Biochemist: The target is excinuclease ABC subunit B from Roseobacteraceae, possibly just one domain of it.

Its sequence is: MRTLIALLLAALASSATAWEATTTPICTLTHETDTAHIRLTYDPTKPLYTLAITRKGAAWPDDPWFAIRFVGPRELTISTDKHALSDNGQTLNVADSGFSNVLDGLQFNAMALAGTQSDGEAIDLEGAAPEVQTFRDCTSAQIS

The starting minibinder, of 71 residues, is: DFRDWIDENFTKEDRRAAMGKNPSTLLKKLLLEGSLEELKAFFILYKKLRKEGRDDLSEEELEEEFKKFIQ

Computed backbone of the complex, before any changes:
Amino acid sequence: MRTLIALLLAALASSATAWEATTTPICTLTHETDTAHIRLTYDPTKPLYTLAITRKGAAWPDDPWFAIRFVGPRELTISTDKHALSDNGQTLNVADSGFSNVLDGLQFNAMALAGTQSDGEAIDLEGAAPEVQTFRDCTSAQIS
Amino acid sequence: DFRDWIDENFTKEDRRAAMGKNPSTLLKKLLLEGSLEELKAFFILYKKLRKEGRDDLSEEELEEEFKKFIQ
């Protein structure tokens, strides 16, 4: 009974760079690049959206602003000075009551650079659109 | 549009080679403040360099190739 799980896990592991939305225990959208982990959440009990970008190598610089530029076809730049660093600087966090601009950027563009002027994470958005839609559907269903 | 163009013309391997574990300073600059036309040119050039076995250029060499390519 326990032996069949390994084949299914191997198939899921082949999408390690893929975007994935999950709906339990809270709405979550994840992605892994070669250099970073990206995690969005929506917790309806607060309510609060979060974005966390954890670098695998060098820590985030402690800069006064953070930005994401989304590139084509619906170019958008989002910036904030309300980000916070955690995990000895490896994780950059942003929280807000609304993420429609972030989600639009992820859903309708090909690439993004997330970071500060001194350094950033290049993010390929291939495959993101359907998973972002699943995340948005989840957030809408949680509002009751 | 740019998403359709890159999806149709570049494989996952092509995109990961350019954007993956150590993306060039030039690519990061173009993503941050470059035009879509400059970004397209970069991907065309980088794919050409990979086909020629020249994807190990230094940052300076890559920038010089890019400047020549967009003249």

What is the site like?

Structural biologist: Target strands supply nonpolar Val71, Ala110, Met111, Leu113 and Ala122, along with charged Arg69 and Asp124. Its loops add Asp34, Pro73, Gln117 and Glu126. All structures and binding outcomes here are computed predictions, not measurements.

Biochemist: Binder Met19 rests against target Met111, Ala122, Ile123 and Asp124, while binder Glu33 grazes target Arg69. Does p.Met19Lys with p.Glu33Gln improve recognition?

Structural biologist: No, predicted recognition worsens greatly, and no reliable pose emerges. Burying a charge at position 19 is a plausible cause, though the edits aren't separated.

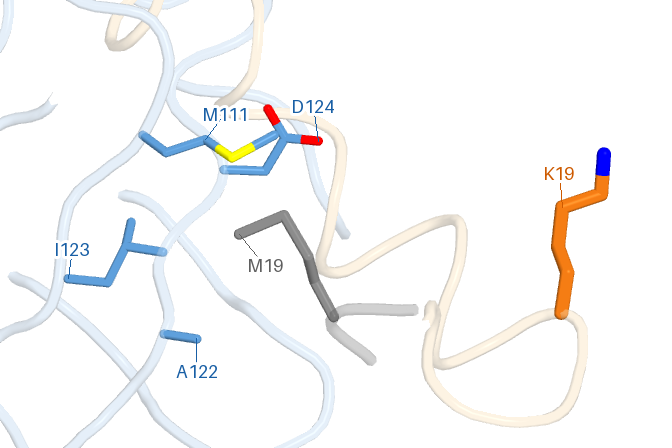
Edit p.Met19Lys is overlaid on the earlier pose, with the old side chain gray, the new orange, and target Met111, Ala122, Ile123 and Asp124 blue. These views use one predicted model apiece and draw its polar contacts as dashes; the text goes by what most predictions agree on, which may be fewer bonds.

Biochemist: Binder Leu32 touches target Leu113, and its backbone hydrogen-bonds to target Arg69. Is p.Leu32Met worth it?

Structural biologist: Probably, yes; a gain in binding is predicted. Methionine keeps both contacts and adds target Gln117, suggesting that longer reach helps. This variant becomes the working design.

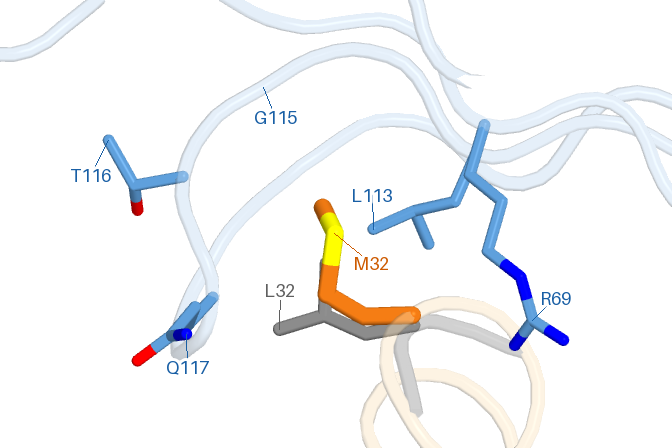
Edit p.Leu32Met appears with target Arg69, Leu113 and Gln117.

Biochemist: Binder Gly34 also bonds to target Arg69 through its backbone. Will p.Gly34Glu let the binder engage more strongly?

Structural biologist: No, less strongly, by prediction. That bond disappears, and binder Ile6 and Lys28 lose contacts too. The loop may need a conformation that favors glycine.

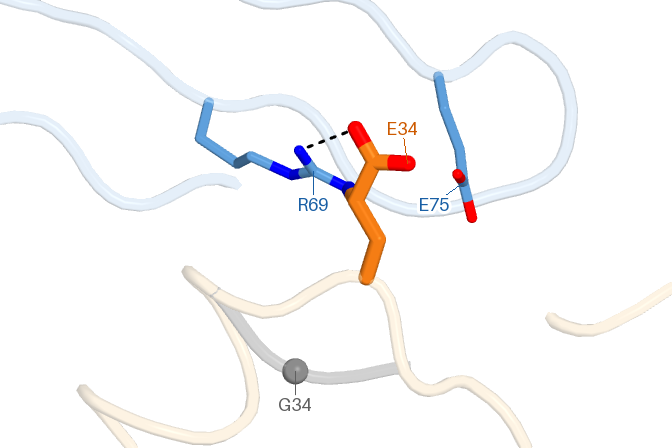
Edit p.Gly34Glu appears with target Arg69 and Glu75.

Biochemist: Binder Met32 meets target Arg69, Leu113 and Gln117. Does p.Met32Gln improve recognition?

Structural biologist: No, predicted recognition is essentially unaffected, so methionine stays. Glutamine keeps the first two contacts without target Gln117, so length may matter more than that particular contact.

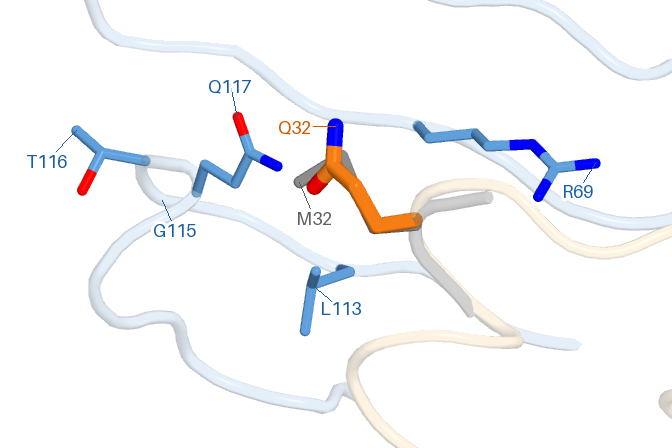
Edit p.Met32Gln appears with target Arg69, Leu113 and Gln117.

Biochemist: Binder Arg16 forms a salt bridge with target Asp34. Binder Leu31 nestles against target Met111, Leu113 and Ala122, its backbone bonding to Arg69. Is p.Arg16Lys with p.Leu31Tyr worthwhile?

Structural biologist: Probably not; binding is predicted to fall sharply, leaving the pose uncertain. Tyrosine may crowd the nonpolar patch, though lysine could also weaken the bridge.

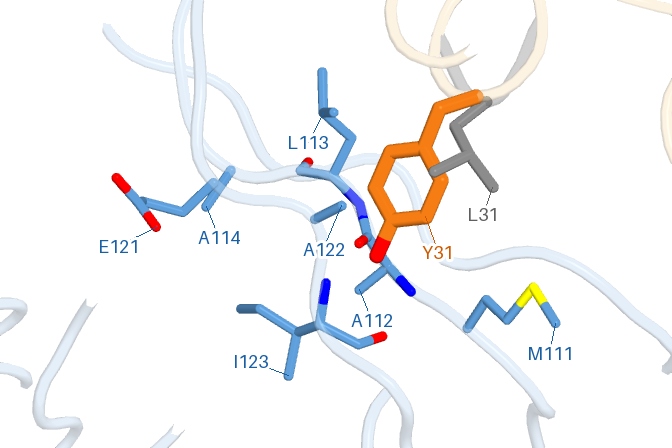
Edit p.Leu31Tyr is overlaid on the earlier pose beside target Met111, Leu113 and Ala122.

Biochemist: Binder Met19 spans target Met111 and Ala122 through Asp124. Will p.Met19Leu strengthen engagement?

Structural biologist: No, weaker engagement is expected. Leucine retains only target Met111 and Asp124. Hydrophobicity alone seems insufficient without methionine's long, flexible shape.

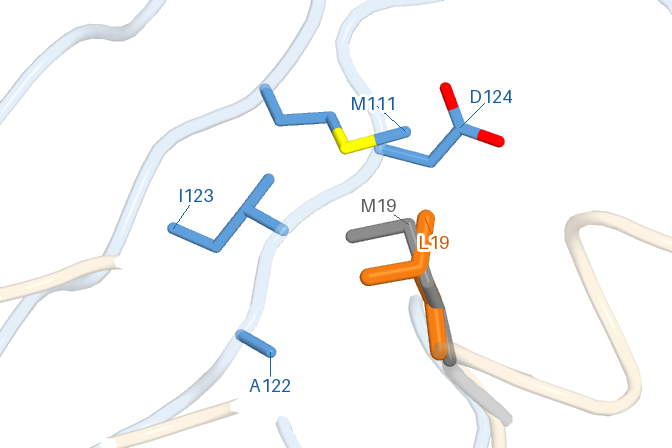
Edit p.Met19Leu appears with target Met111, Ala122, Ile123 and Asp124.

Biochemist: Binder Ile6 leans on target Met111, while binder Asp56 has no lasting target contact. Does p.Ile6Tyr with p.Asp56Lys improve recognition?

Structural biologist: Yes, predicted recognition improves, and both enter the working design. Binder Tyr6 covers target Ala110 and Met111 and hydrogen-bonds to Asp124. The lysine finds no steady partner, so tyrosine seems the likelier contributor, though this variant can't separate them.

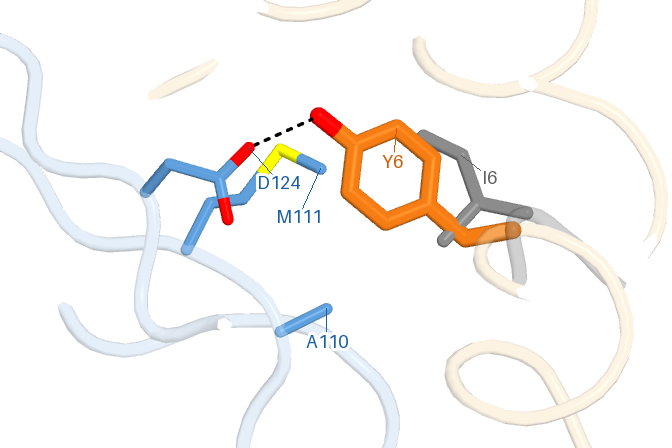
Edit p.Ile6Tyr appears with target Ala110, Met111 and Asp124.

Biochemist: Binder Arg3 bonds to target Gln107's backbone and lies against Phe108 and Ala110. Binder Met19 covers the patch around target Met111. Is p.Arg3His with p.Met19Ile worth trying?

Structural biologist: Probably not; a large drop in binding is predicted, with no dependable pose. Both replacements have less reach, so either could leave contacts unmade.

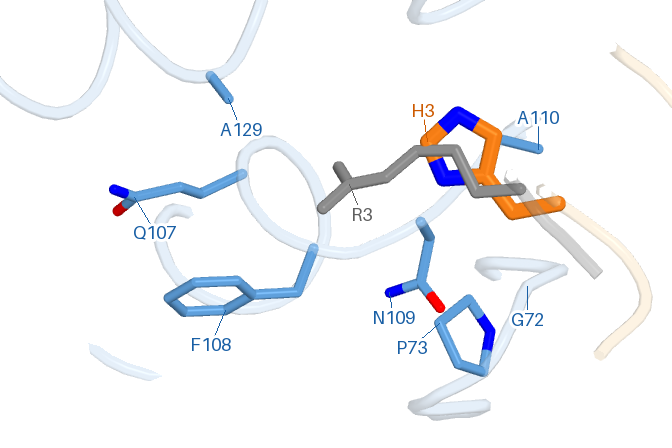
Edit p.Arg3His appears with target Gln107, Phe108 and Ala110.

Biochemist: Binder Asp1 touches target Pro73. Will p.Asp1Ile make the binder engage more strongly?

Structural biologist: No, far less strongly in the prediction, and its placement becomes uncertain. The contact with proline doesn't explain so large a loss.

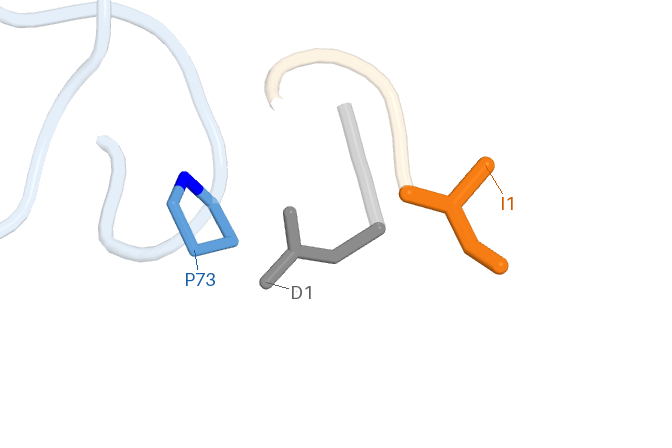
Edit p.Asp1Ile appears with target Pro73.

Biochemist: Binder Gly20 skims target Asp34 and Thr35, and binder Met32 contacts target Arg69, Leu113 and Gln117. Does p.Gly20Ser with p.Met32Leu improve recognition?

Structural biologist: No, predicted recognition is much worse. Serine still only skims, leucine misses target Gln117, and binder Leu30 loses its backbone bond to target Arg69. Leucine already ranks below methionine here, and replacing a loop glycine may add strain.

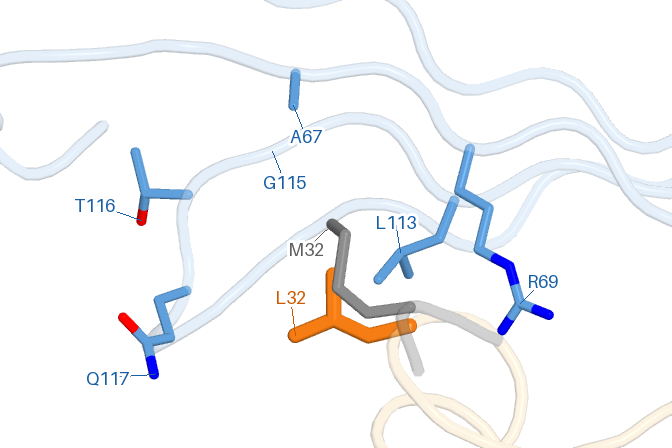
Edit p.Met32Leu appears with target Arg69, Leu113 and Gln117.

Biochemist: Binder Gly20 has only that glancing contact, and binder Leu36 just brushes target Val71, Gly72 and Pro73. Is p.Gly20Lys with p.Leu36Trp worth it?

Structural biologist: Probably not; predicted binding falls steeply, without a trustworthy pose. Either the lost glycine or the bulky tryptophan could disturb the fit.

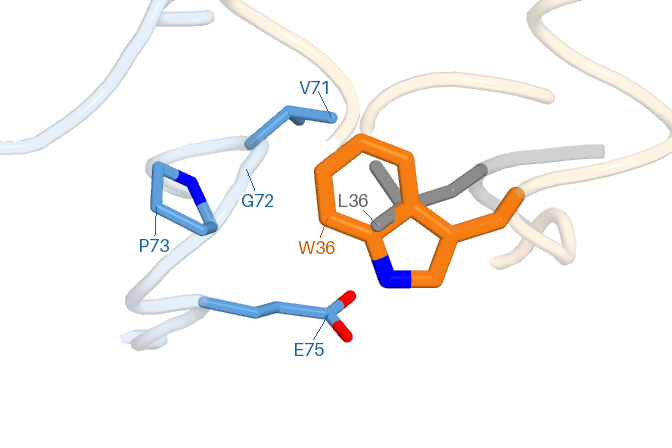
Edit p.Leu36Trp appears with target Val71, Gly72 and Pro73.

Biochemist: Neither Asp7 nor Glu63 of the working design steadily contacts the target. Will p.Asp7Tyr with p.Glu63Phe strengthen engagement?

Structural biologist: Yes, stronger engagement is predicted, and both are kept. Binder Tyr7 lies against target Glu126 and hydrogen-bonds to its backbone, while binder Phe63 makes no stable contact. Replacing an acid near that glutamate may also help, though neither edit is tested alone.

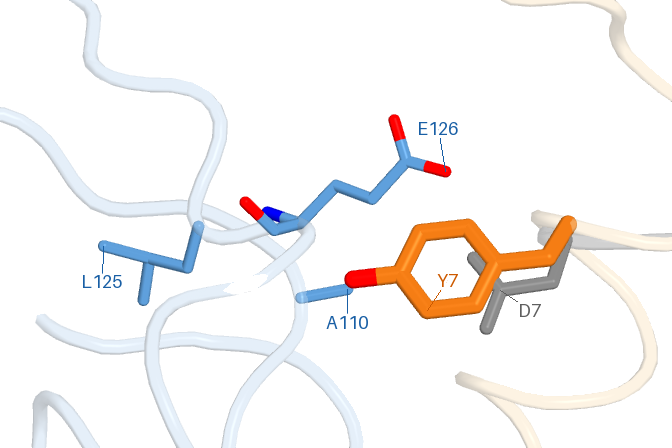
Edit p.Asp7Tyr appears with target Ala110, Leu125 and Glu126.

Biochemist: Binder Met32 now touches just target Leu113. Does p.Met32Tyr improve recognition?

Structural biologist: Yes, modelled recognition improves, and the working design takes it. Tyrosine spans target Leu113, Thr116 and Gln117, while binder Lys28 trades a salt bridge with target Asp119 for contact with Gln117. The long, broad side chain probably covers this loop better.

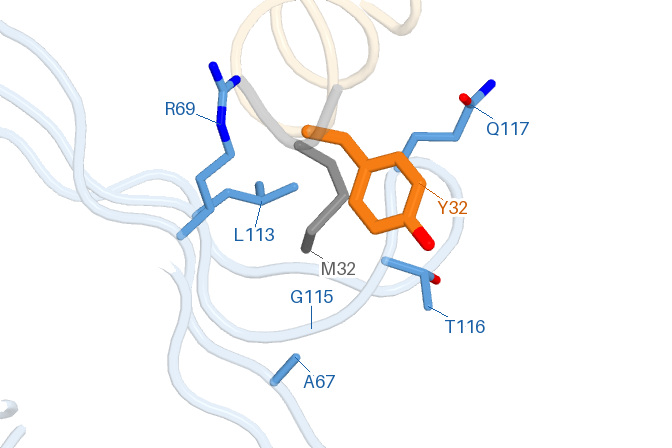
Edit p.Met32Tyr appears with target Leu113, Thr116 and Gln117.

Biochemist: Binder Phe2 sits among target Gly72, Pro73, Ala110 and Met111, and binder Gly34 bonds to target Arg69. Is p.Phe2Tyr with p.Gly34Trp worthwhile?

Structural biologist: Probably not; binding is predicted to drop heavily, with no convincing pose. The added hydroxyl may fit poorly, or the loop may again miss its glycine.

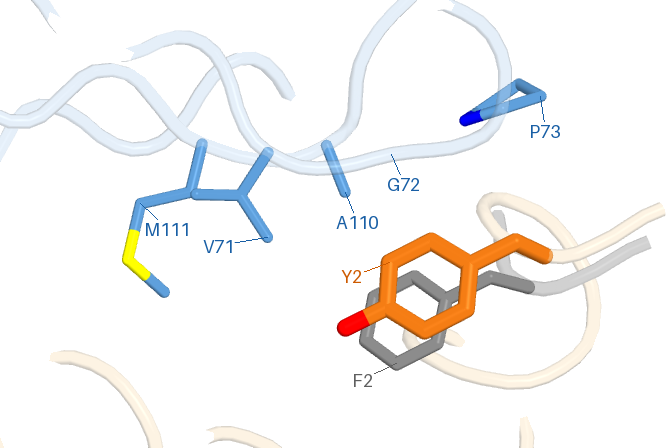
Edit p.Phe2Tyr appears with target Gly72, Pro73, Ala110 and Met111.

Biochemist: Binder Tyr6 contacts target Ala110, Met111 and Asp124. Will p.Tyr6Val let the binder engage more strongly?

Structural biologist: No, much less strongly, as modelled. Valine reaches only target Met111. This lone edit supports the idea that tyrosine's wider packing and hydrogen bond matter.

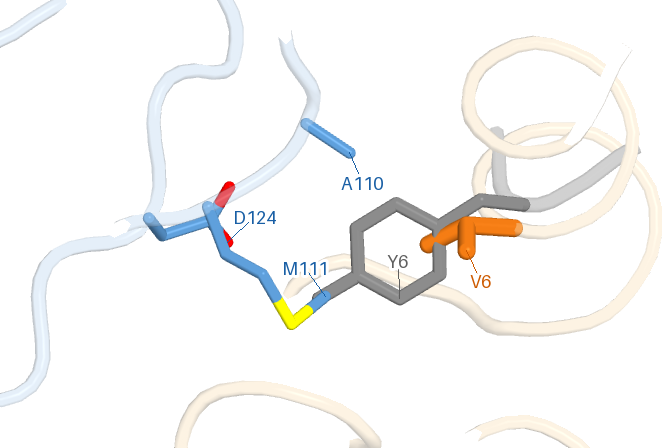
Edit p.Tyr6Val appears with target Ala110, Met111 and Asp124.

Biochemist: Binder Tyr6 has those same partners, and binder Glu33 grazes target Arg69 and Gln117. Does p.Tyr6Ile with p.Glu33Asp improve recognition?

Structural biologist: No, predicted recognition worsens. Isoleucine keeps only target Met111, and aspartate just brushes target Arg69. Losing tyrosine's contacts is the likely cause, though the second edit may contribute.

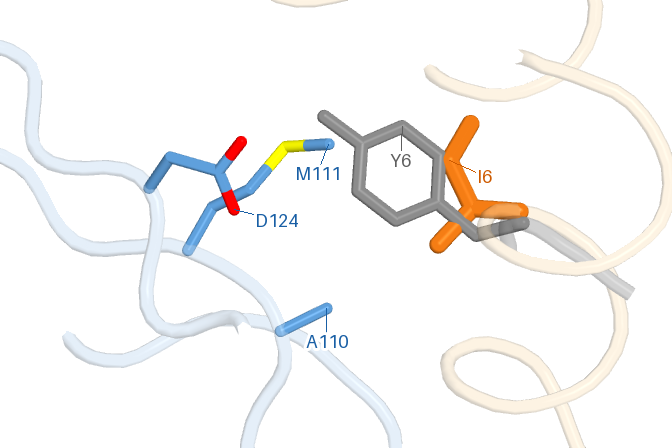
Edit p.Tyr6Ile appears with target Ala110, Met111 and Asp124.

Biochemist: Which design ranks best overall?

Structural biologist: The one carrying p.Ile6Tyr, p.Asp7Tyr, p.Leu32Tyr, p.Asp56Lys and p.Glu63Phe. It ranks far above the start, with a confidently predicted interface.

Its sequence is: DFRDWYYENFTKEDRRAAMGKNPSTLLKKLLYEGSLEELKAFFILYKKLRKEGRDKLSEEELFEEFKKFIQ

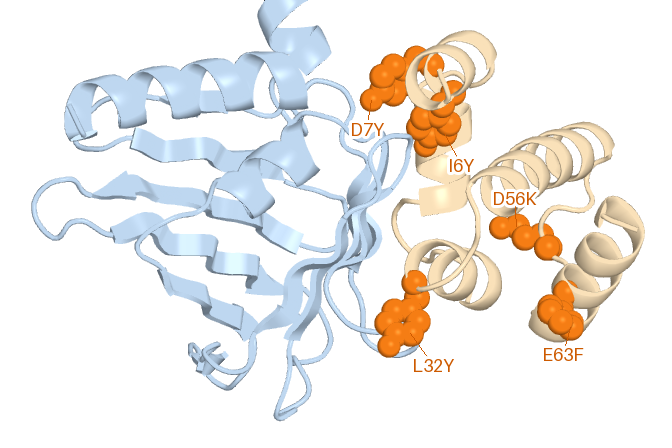
The final complex shows the target in pale blue and the binder in pale orange, with side chains that differ from the start as orange spheres.

Biochemist: So what does this target want from a binder?

Structural biologist: The predictions favor closely fitted nonpolar side chains around target Met111, supplied by binder Phe2, Met19, Leu31 and Phe43, with flexible methionine preferred over leucine at 19. Around that center, they favor tyrosines: binder Tyr6 packs while bonding to target Asp124, binder Tyr32 covers the target's Gln117 loop, and binder Tyr7 probably helps at target Glu126.

Binder Arg15 and Arg16 complement the target's acids, binder Arg3 reaches target Gln107's backbone, and the backbones of binder Leu30, Leu31 and Gly34 hold target Arg69.

The predictions disfavor a smaller side chain at binder position 6, isoleucine at 1, and replacing Gly34. Charge at 19, extra bulk at 2, 31 or 36, and replacing binder Arg3 or Gly20 also look risky, although that evidence comes only from paired edits.